The starting design was a nanobody of 121 residues, modelled against the Peptidase M15A C-terminal domain-containing protein from Betaproteobacteria. The effects described here came from computation on predicted structures, and neither structures nor outcomes were measured.

Target: MNTSPQLSPHFSLREFTASQTAALYNIDNSLPVNMLENAAYTCEQLEKVRAILGNNPLIITSGWRNPALNKAVGGSASSDHATARAVDIRCPKFGTARTIARTLAASNIEFDQLILESPTLPSAWVHIGFRKGANRRQVLTKFAGNKTYFAGIK

Starting nanobody: EVQLVESGGGLVQAGGFLRLSCELRGSTLGNPYMAWFRQAPGKEREFVAGMDEGTRYAEFVKGRFTISRDNAKSTVYLQMSSLKPEDTAIYFCARENTDENLTPGAPLFYWGRGTQVTVSS

The two are predicted to dock like this:
């Protein structure tokens, strides 16, 4: 019997799939069974992220996105959110998105992409994605209203 | 070329204290993000303390360590107290690369070679 809502010790299925956009547009963003392995791996890596950030609670602002949700938020067709391989996070008790990105980039954690998003706005966040066996450790910054990704943490 | 030189490590009894120093050479300290990481034998490198406009600490620090800086000396410190055998590790200082013209492939951080801290019971 599988009744657990947890994908890992600190991360639940609910918080990995929750979306204000999905609620607004009545999109059923349930995690399909074929994405469960990716979601579990991502949350396993998020446990390492949480530890690096002082074991402070992570706020997942976006995790899994089904195709309808991904389209609604303007995500690319190849988004790692669309395969349960990425999350957007904040950790206010640890620091700003910029501080979070700096600390994670300095750590040994294996990630595919680490993106500092909208760092000039109070709504800034960190996107982190994981591709088991194929991680690039790519670190980028994307400013609000700008399509260009800049190398490094700006 | 920017270099980080750690010092202040050594052998100390449990309950003791050390001050680690990280001297920046080849540039002024300024206000880049600075951090201390440590790596114990057989373990992954882990975050200890970080400093930008504020300070951040790993949970295991529990108030025992303090990160600080002295811009006049271009030096960042880690004041360690109430040391435990599990604090035994090589401690590394890291400085964010703040080059405005950072190219792909350039290092995001400069690292020192580390300083050994050994805490005996």
């Amino acid at each position: 019997m599988n009744t657990s809502p947890q994908l890992s010790p600190h991360f639940s299925l609910r918080e990995f799939t929750a979306s204000q956009t999905a609620a607004l547009y009545n999109i059923d963003n349930s995690l399909p069974v074929n994405m469960l392995e990716n979601a579990a791996y991502t949350c396993e890596q998020l446990e390492k992220v949480r530890a690096i950030l002082g074991n402070n609670p992570l706020i997942i602002t976006s995790g899994w996105r089904n195709p309808a949700l991904n389209k609604a938020v303007g995500g690319s067709a190849s988004s790692d959110h669309a395969t349960a391989r990425a999350v957007d996070i904040r950790c206010p008790k640890f620091g700003t998105a910029r501080t979070i990105a700096r600390t994670l980039a300095a750590s040994n954690i294996e990630f595919d992409q680490l993106i500092l998003e909208s760092p000039t706005l109070p709504s800034a966040w960190v996107h982190i994605g994981f591709r088991k066996g194929a991680n690039r450790r790519q670190v980028l910054t994307k400013f609000a209203g700008n399509k260009t990704y800049f190398a490094g943490i700006k | 070329e920017v270099q980080l030189v750690e010092s202040g490590g050594g052998l100390v009894q449990a309950g003791g204290f050390l001050r680690l120093s990280c001297e920046l050479r080849g540039s002024t300290l300024g206000n880049p993000y600075m951090a201390w990481f440590r790596q114990a034998p057989g373990k992954e490198r882990e975050f200890v303390a970080g400093m930008d406009e504020g300070t951040r600490y790993a949970e295991f620090v529990k108030g025992r360590f303090t990160i600080s800086r002295d811009n006049a000396k271009s030096t960042v410190y880690l004041q360690m107290s109430s040391l435990k055998p599990e604090d035994t590790a090589i401690y590394f200082c890291a400085r964010e690369n703040t080059d405005e013209n950072l190219t792909p492939g350039a290092p995001l951080f400069y690292w020192g070679r580390g300083t050994q801290v050994t805490v005996s019971s």

Numbering runs sequentially along each chain, with no antibody scheme applied. The nanobody sat against a target helix bearing T99, R102, T103, A105 and A106. Binder Y33, D52, E96 and F109 surrounded the target's R102, while R56 and E59 of CDR2 reached the target loops at F94 and N55, and L108 of CDR3 rested on target V139. The framework also took part: F37 lay against target A106 and S107, F47 against F94 and T103, and W111 against A106, while R45 hydrogen-bonded to N108.

## Trial 1: R56I

In CDR2, R56 lay across target F94 and T99 and hydrogen-bonded to the F94 backbone. The replacement R56I was predicted to impair binding. The variant had no reliable pose, so its contacts were unknown, but a short, branched isoleucine may have given up the hydrogen bond without covering enough surface in return.

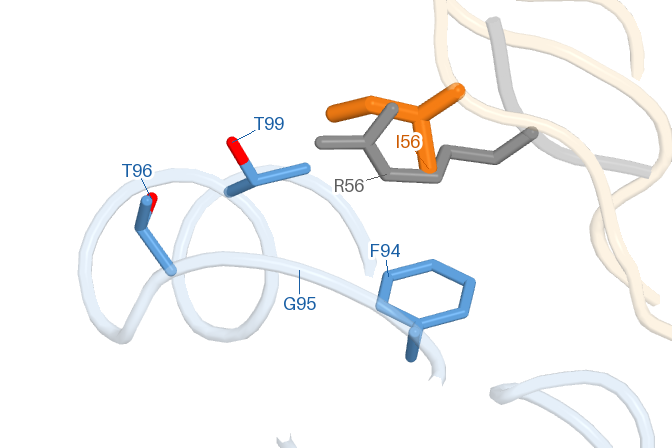
R56I near target F94 and T99, with the old side chain gray, the new one orange and target residues blue. In every panel, a dashed line is a polar contact in that particular model; a bond that most other predictions lack is treated as absent in the text.

## Trial 2: Y33L

Y33 of CDR1 packed against target R102 and T103 and formed a hydrogen bond with the latter. Y33L was predicted to diminish binding, and the complex could not be modelled with confidence. Leucine has neither a flat ring nor a polar group, and this part of the helix probably rewarded one or both.

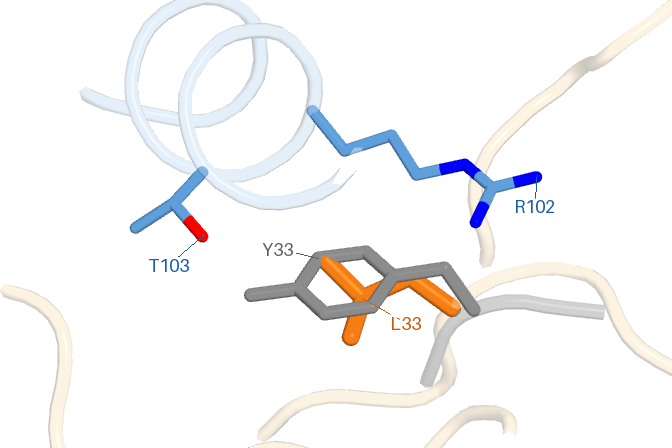
Y33L laid onto the earlier pose, beside target R102 and T103.

## Trial 3: Y33W/L102N

Y33W enlarged the ring lying on target R102 and T103, while L102N replaced a CDR3 leucine that only grazed target A151, G152 and K154. Together they were predicted to improve binding, and the variant became the incumbent, the best design so far.

W33 kept the tyrosine's packing partners and extended to target A106, whereas binder N102 made no lasting contact. The broader indole may have covered the helix better, and asparagine may have suited an exposed loop position, but this trial could not divide the credit.

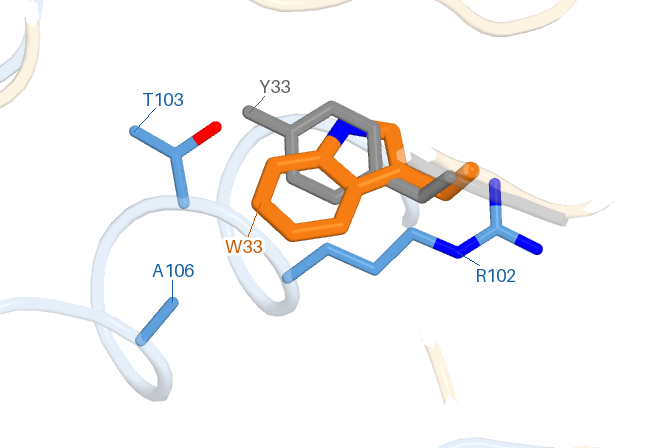
Y33W with target R102, T103 and A106.

## Trial 4: E96K/L108K

E96K/L108K put lysines at two CDR3 positions, where E96 had formed a salt bridge with target R102 and L108 had rested on target V139. The pair was predicted to diminish binding severely. No dependable pose emerged. Either replacement could have been responsible, since one set a positive charge beside an arginine and the other brought a charge to a hydrophobic contact.

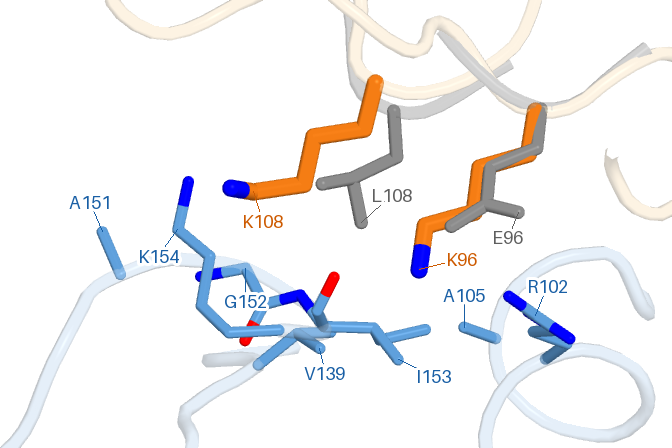
E96K/L108K laid onto the earlier pose, near target R102 and V139.

## Trial 5: D52E/L108F

D52 of CDR2 hydrogen-bonded to target T99 and paired with the charge of R102, while binder L108 touched target V139. Enlarging both through D52E/L108F was predicted to impair binding greatly, and left the placement of the nanobody uncertain. Each position kept its chemical character, which suggested that at least one was sensitive to size or shape.

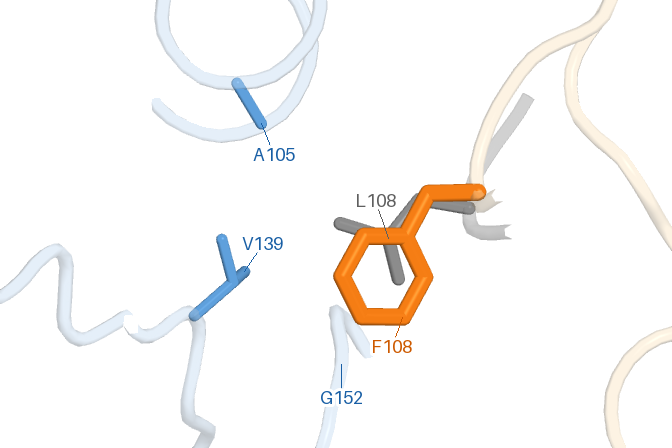
L108F near target A105, V139 and G152.

## Trial 6: R56F

In the incumbent, R56 packed against target F94, G95 and T99 and still hydrogen-bonded to the F94 backbone. R56F was predicted to boost binding and was carried forward.

F56 lay on target F94 and T99, and binder W33 gained a hydrogen bond to target T103. The gain came despite the loss of R45's packing on target N108, D52's salt bridge and E59's hydrogen bond to target N55. Since isoleucine had fared poorly here, hydrophobicity alone seemed insufficient, and a flat ring probably fitted this surface better.

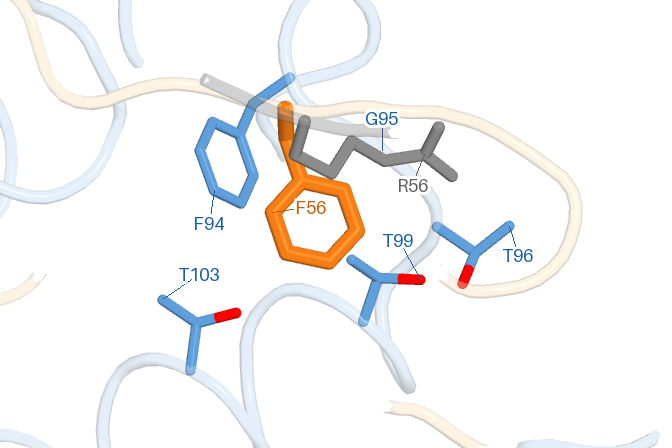
R56F with target F94, G95, T99 and T103.

## Trial 7: E59L

E59 of CDR2 now rested on target G54 and N55. Replacing it through E59L was predicted to diminish binding. Leucine retained only the contact with N55, so with the surrounding binder residues unchanged it may have fitted this polar loop less well than glutamate.

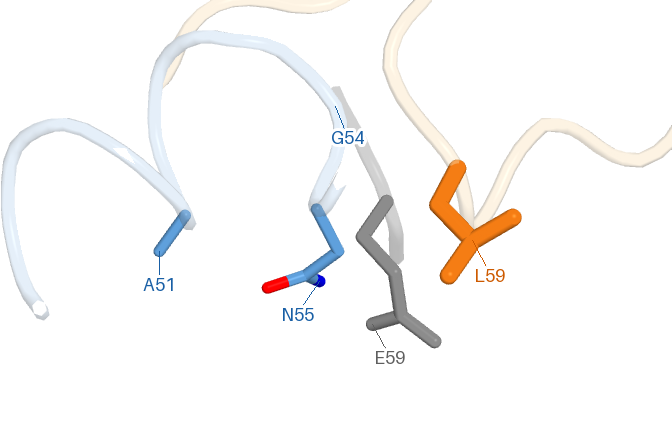
E59L beside target A51, G54 and N55.

## Trial 8: E59L/N102L

E59L again replaced the glutamate on target G54 and N55, now with N102L at a CDR3 position that had no stable target contact. This combination was predicted to impair binding sharply.

L59 packed on target N55 and made a backbone-to-backbone hydrogen bond with G54, while binder L102 stayed clear. The larger loss than with E59L alone pointed to N102L and hinted that asparagine had contributed in trial 3, although the contacts did not explain why.

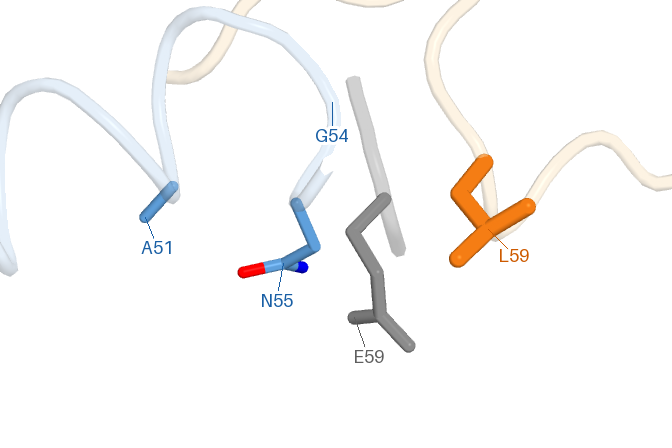
E59L near target A51, G54 and N55.

## Trial 9: W33Y/N101D

W33 covered target R102, T103 and A106 and hydrogen-bonded to T103, whereas N101 of CDR3 had no regular partner. W33Y/N101D was predicted to diminish binding.

Tyrosine kept the hydrogen bond but packed only on R102, and D101 found no partner. Binder R45 regained its packing and D52 its salt bridge, without offsetting the loss. Reduced coverage of the helix was a plausible cause, though N101D could have shared the blame.

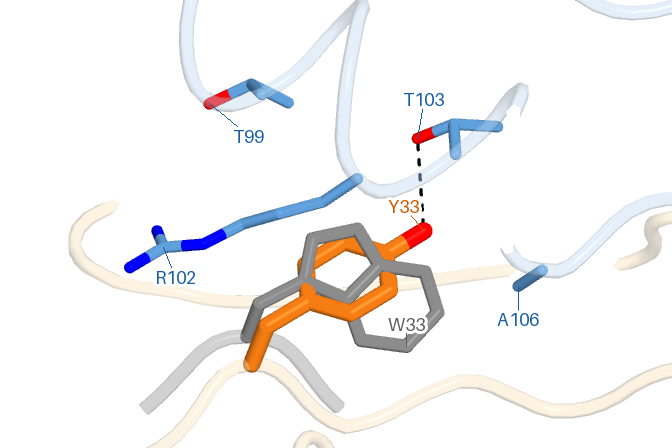
W33Y with target T99, R102, T103 and A106.

## Trial 10: F109L

F109 of CDR3 lay against target R102, A105 and A106. On its own, F109L was predicted to impair binding severely, and no credible pose was obtained. Alanines leave a helix surface open to a broad side chain, and leucine probably could not span it as the phenyl ring had.

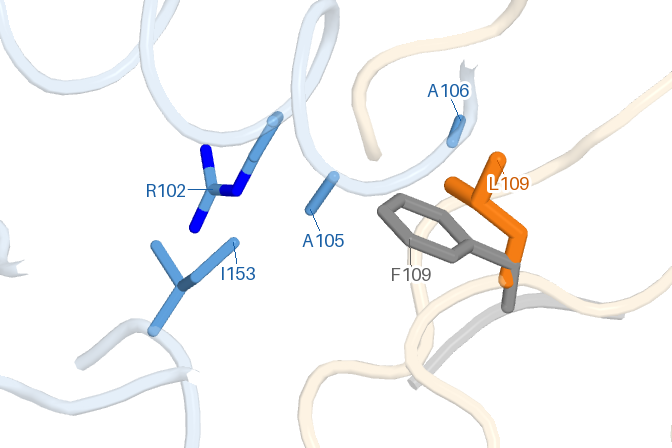
F109L laid onto the earlier pose, beside target R102, A105 and A106.

## Trial 11: F56Y/Y57L

F56Y added a hydroxyl to the ring on target F94 and T99, and Y57L replaced a neighbor that brushed target G54 and F94. The pair was predicted to diminish binding greatly.

Y56 packed on target G95 and T99 and hydrogen-bonded to T99, but left F94, and L57 made no persistent contact. D52 recovered its salt bridge as W33 lost its hydrogen bond. The new polar contacts may have been poor compensation for leaving F94, though neither replacement was isolated.

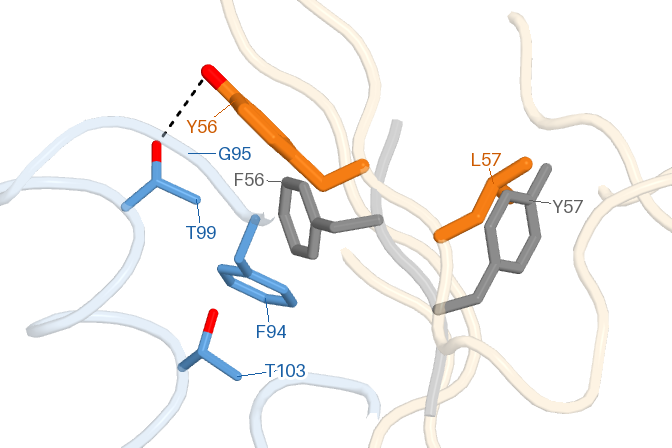
F56Y/Y57L near target F94, G95, T99 and T103.

## Trial 12: D52S/A58P

Within CDR2, D52 hydrogen-bonded to target T99 and A58 lightly touched target G54. D52S/A58P was predicted to impair binding heavily, with no well-defined pose. Serine may have been a poor substitute for the carboxylate, or proline may have distorted the binder's backbone.

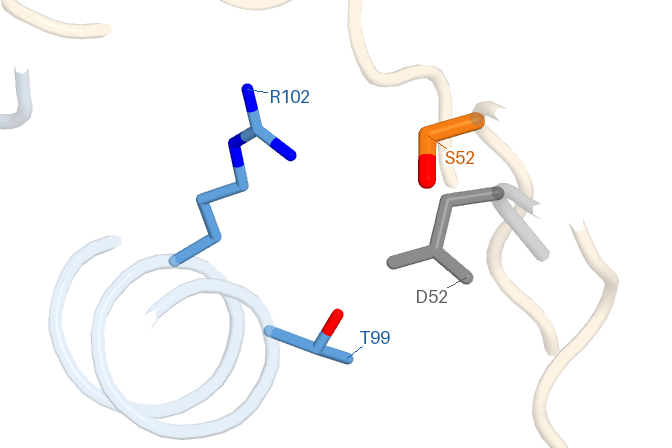
D52S beside target T99 and R102.

## Trial 13: D52T/L108D

D52T changed the hydrogen-bond partner of target T99, and L108D placed a charge where leucine had met target V139. The variant was predicted to diminish binding sharply and could not be placed reliably. A carboxylate against valine would probably be costly, but every variant lacking D52 had also fared badly, so the cause remained open.

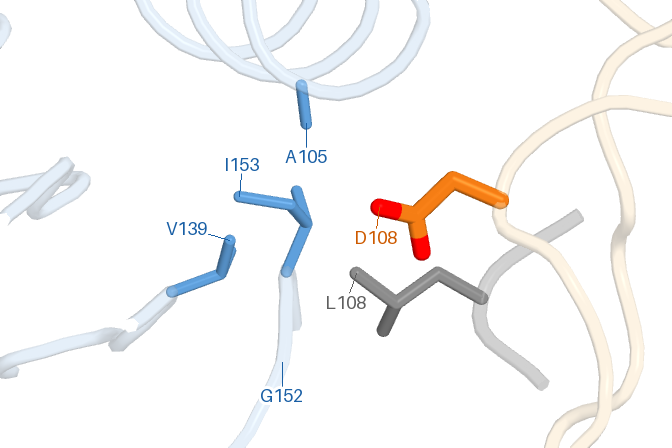
L108D near target A105, V139 and G152.

## Trial 14: N101E

N101E introduced a longer, acidic side chain at a CDR3 position with no consistent target contact. It was predicted to leave binding essentially unchanged and was not kept. E101 only skimmed target I153 and K154, apparently too loosely to profit from the lysine's charge.

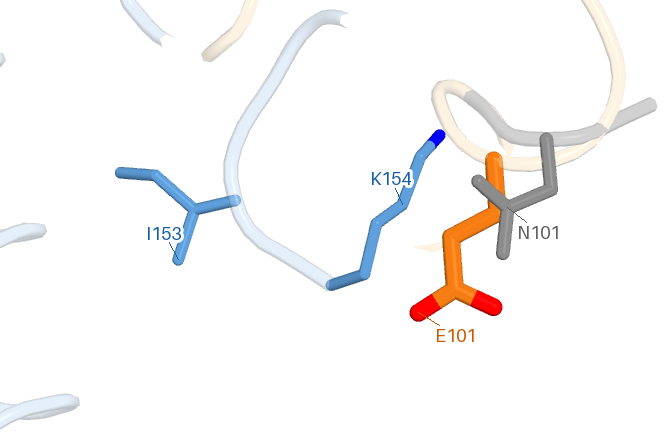
N101E with target I153 and K154.

## Trial 15: F56Y/E100P

F56Y again altered the ring on target F94 and T99, this time with E100P at a CDR3 residue that grazed target K154. The two were predicted to impair binding.

Y56 packed on target F94, G95 and T99, and P100 had no lasting contact. The contacts of R45, D52 and E59 lost in trial 6 returned, while W33 lost its hydrogen bond to target T103. Both Y56 variants lacked that bond, suggesting that the hydroxyl shifted the fit, though the proline might also have done harm.

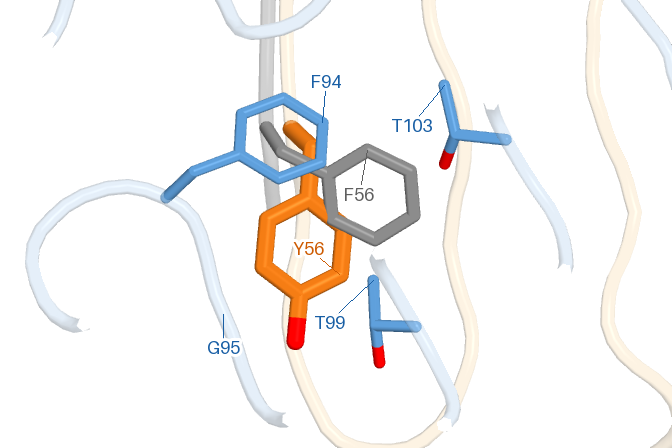
F56Y with target F94, G95, T99 and T103.

## Trial 16: N101D/L108I

In CDR3, N101 had no steady partner and L108 lay on target V139. N101D/L108I was predicted to diminish binding greatly. I108 still packed on V139 and D101 just reached target K154, so the contacts offered little explanation. Isoleucine's different branching may have mattered, but N101D had also appeared in an earlier losing variant.

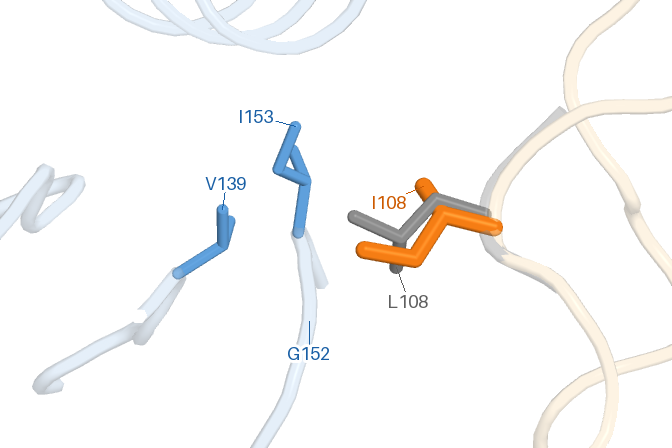
L108I near target V139, G152 and I153.

## Trial 17: T55K

Binder T55, in CDR2, made no sustained contact with the target. T55K was predicted to have little effect on binding, and the incumbent stayed. Lysine also remained out of contact, consistent with a position facing solvent.

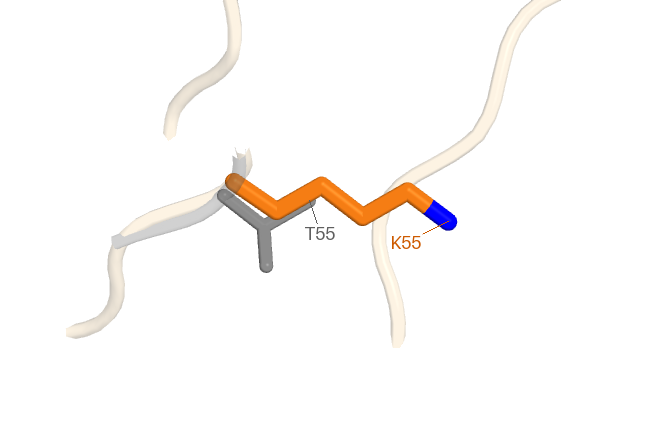
T55K, with no target residue close enough to be drawn.

## Trial 18: A58G/E59L

A58G removed the methyl group of a residue that grazed target G54, and E59L replaced the adjacent glutamate on target G54 and N55. Together they were predicted to boost binding, and both were kept.

G58 lightly touched target I52 and G54, while L59 packed on N55. Because E59L alone had been unfavorable, glycine made the difference in this setting, perhaps by letting the backbone settle closer to the target loop. Whether A58G would have helped without leucine was not tested.

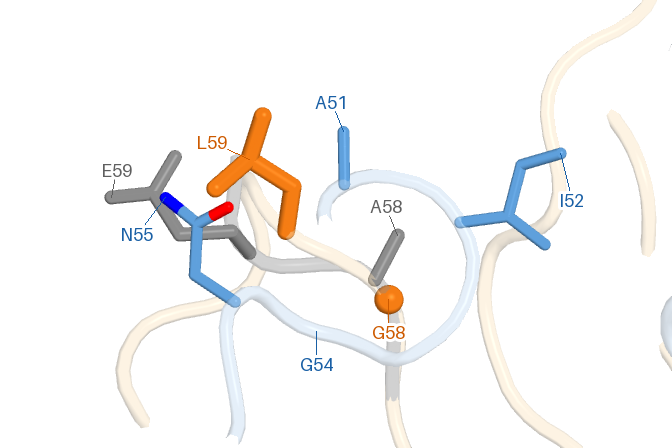
A58G/E59L beside target A51, I52, G54 and N55.

## The final design and what the target favored

The best design overall carried Y33W/R56F/A58G/E59L/L102N. It was predicted to improve binding greatly over the start, and its interface was modelled with confidence.

Final nanobody: EVQLVESGGGLVQAGGFLRLSCELRGSTLGNPWMAWFRQAPGKEREFVAGMDEGTFYGLFVKGRFTISRDNAKSTVYLQMSSLKPEDTAIYFCARENTDENNTPGAPLFYWGRGTQVTVSS

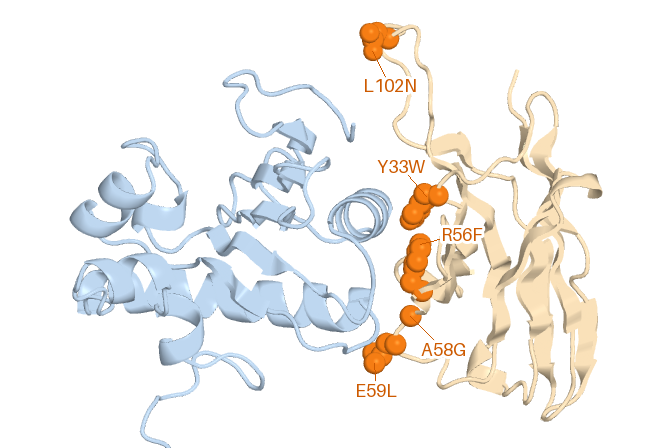
The whole final complex, with the target pale blue, the binder pale orange and side chains differing from the start as orange spheres.

The predictions favored broad aromatic side chains on and beside the target helix: binder W33 over R102, T103 and A106, F109 over R102, A105 and A106, and F56 against F94 and T99. They also favored retaining binder E96 for its salt bridge with target R102, D52 for its hydrogen bond to T99, and L108 against V139, although these three were only changed alongside other replacements. Framework residues F37, R45, F47 and W111 completed the interface and were never varied.

At the edges, the predictions favored binder L59 only together with G58, and asparagine over leucine at binder position 102, while T55K and N101E made little difference. They argued against replacing the key rings with smaller aliphatic side chains and, less directly, against tyrosine at binder position 56, a positive charge facing target R102 or any charge against V139. Close aromatic packing appeared to matter more to this target than additional polar contacts.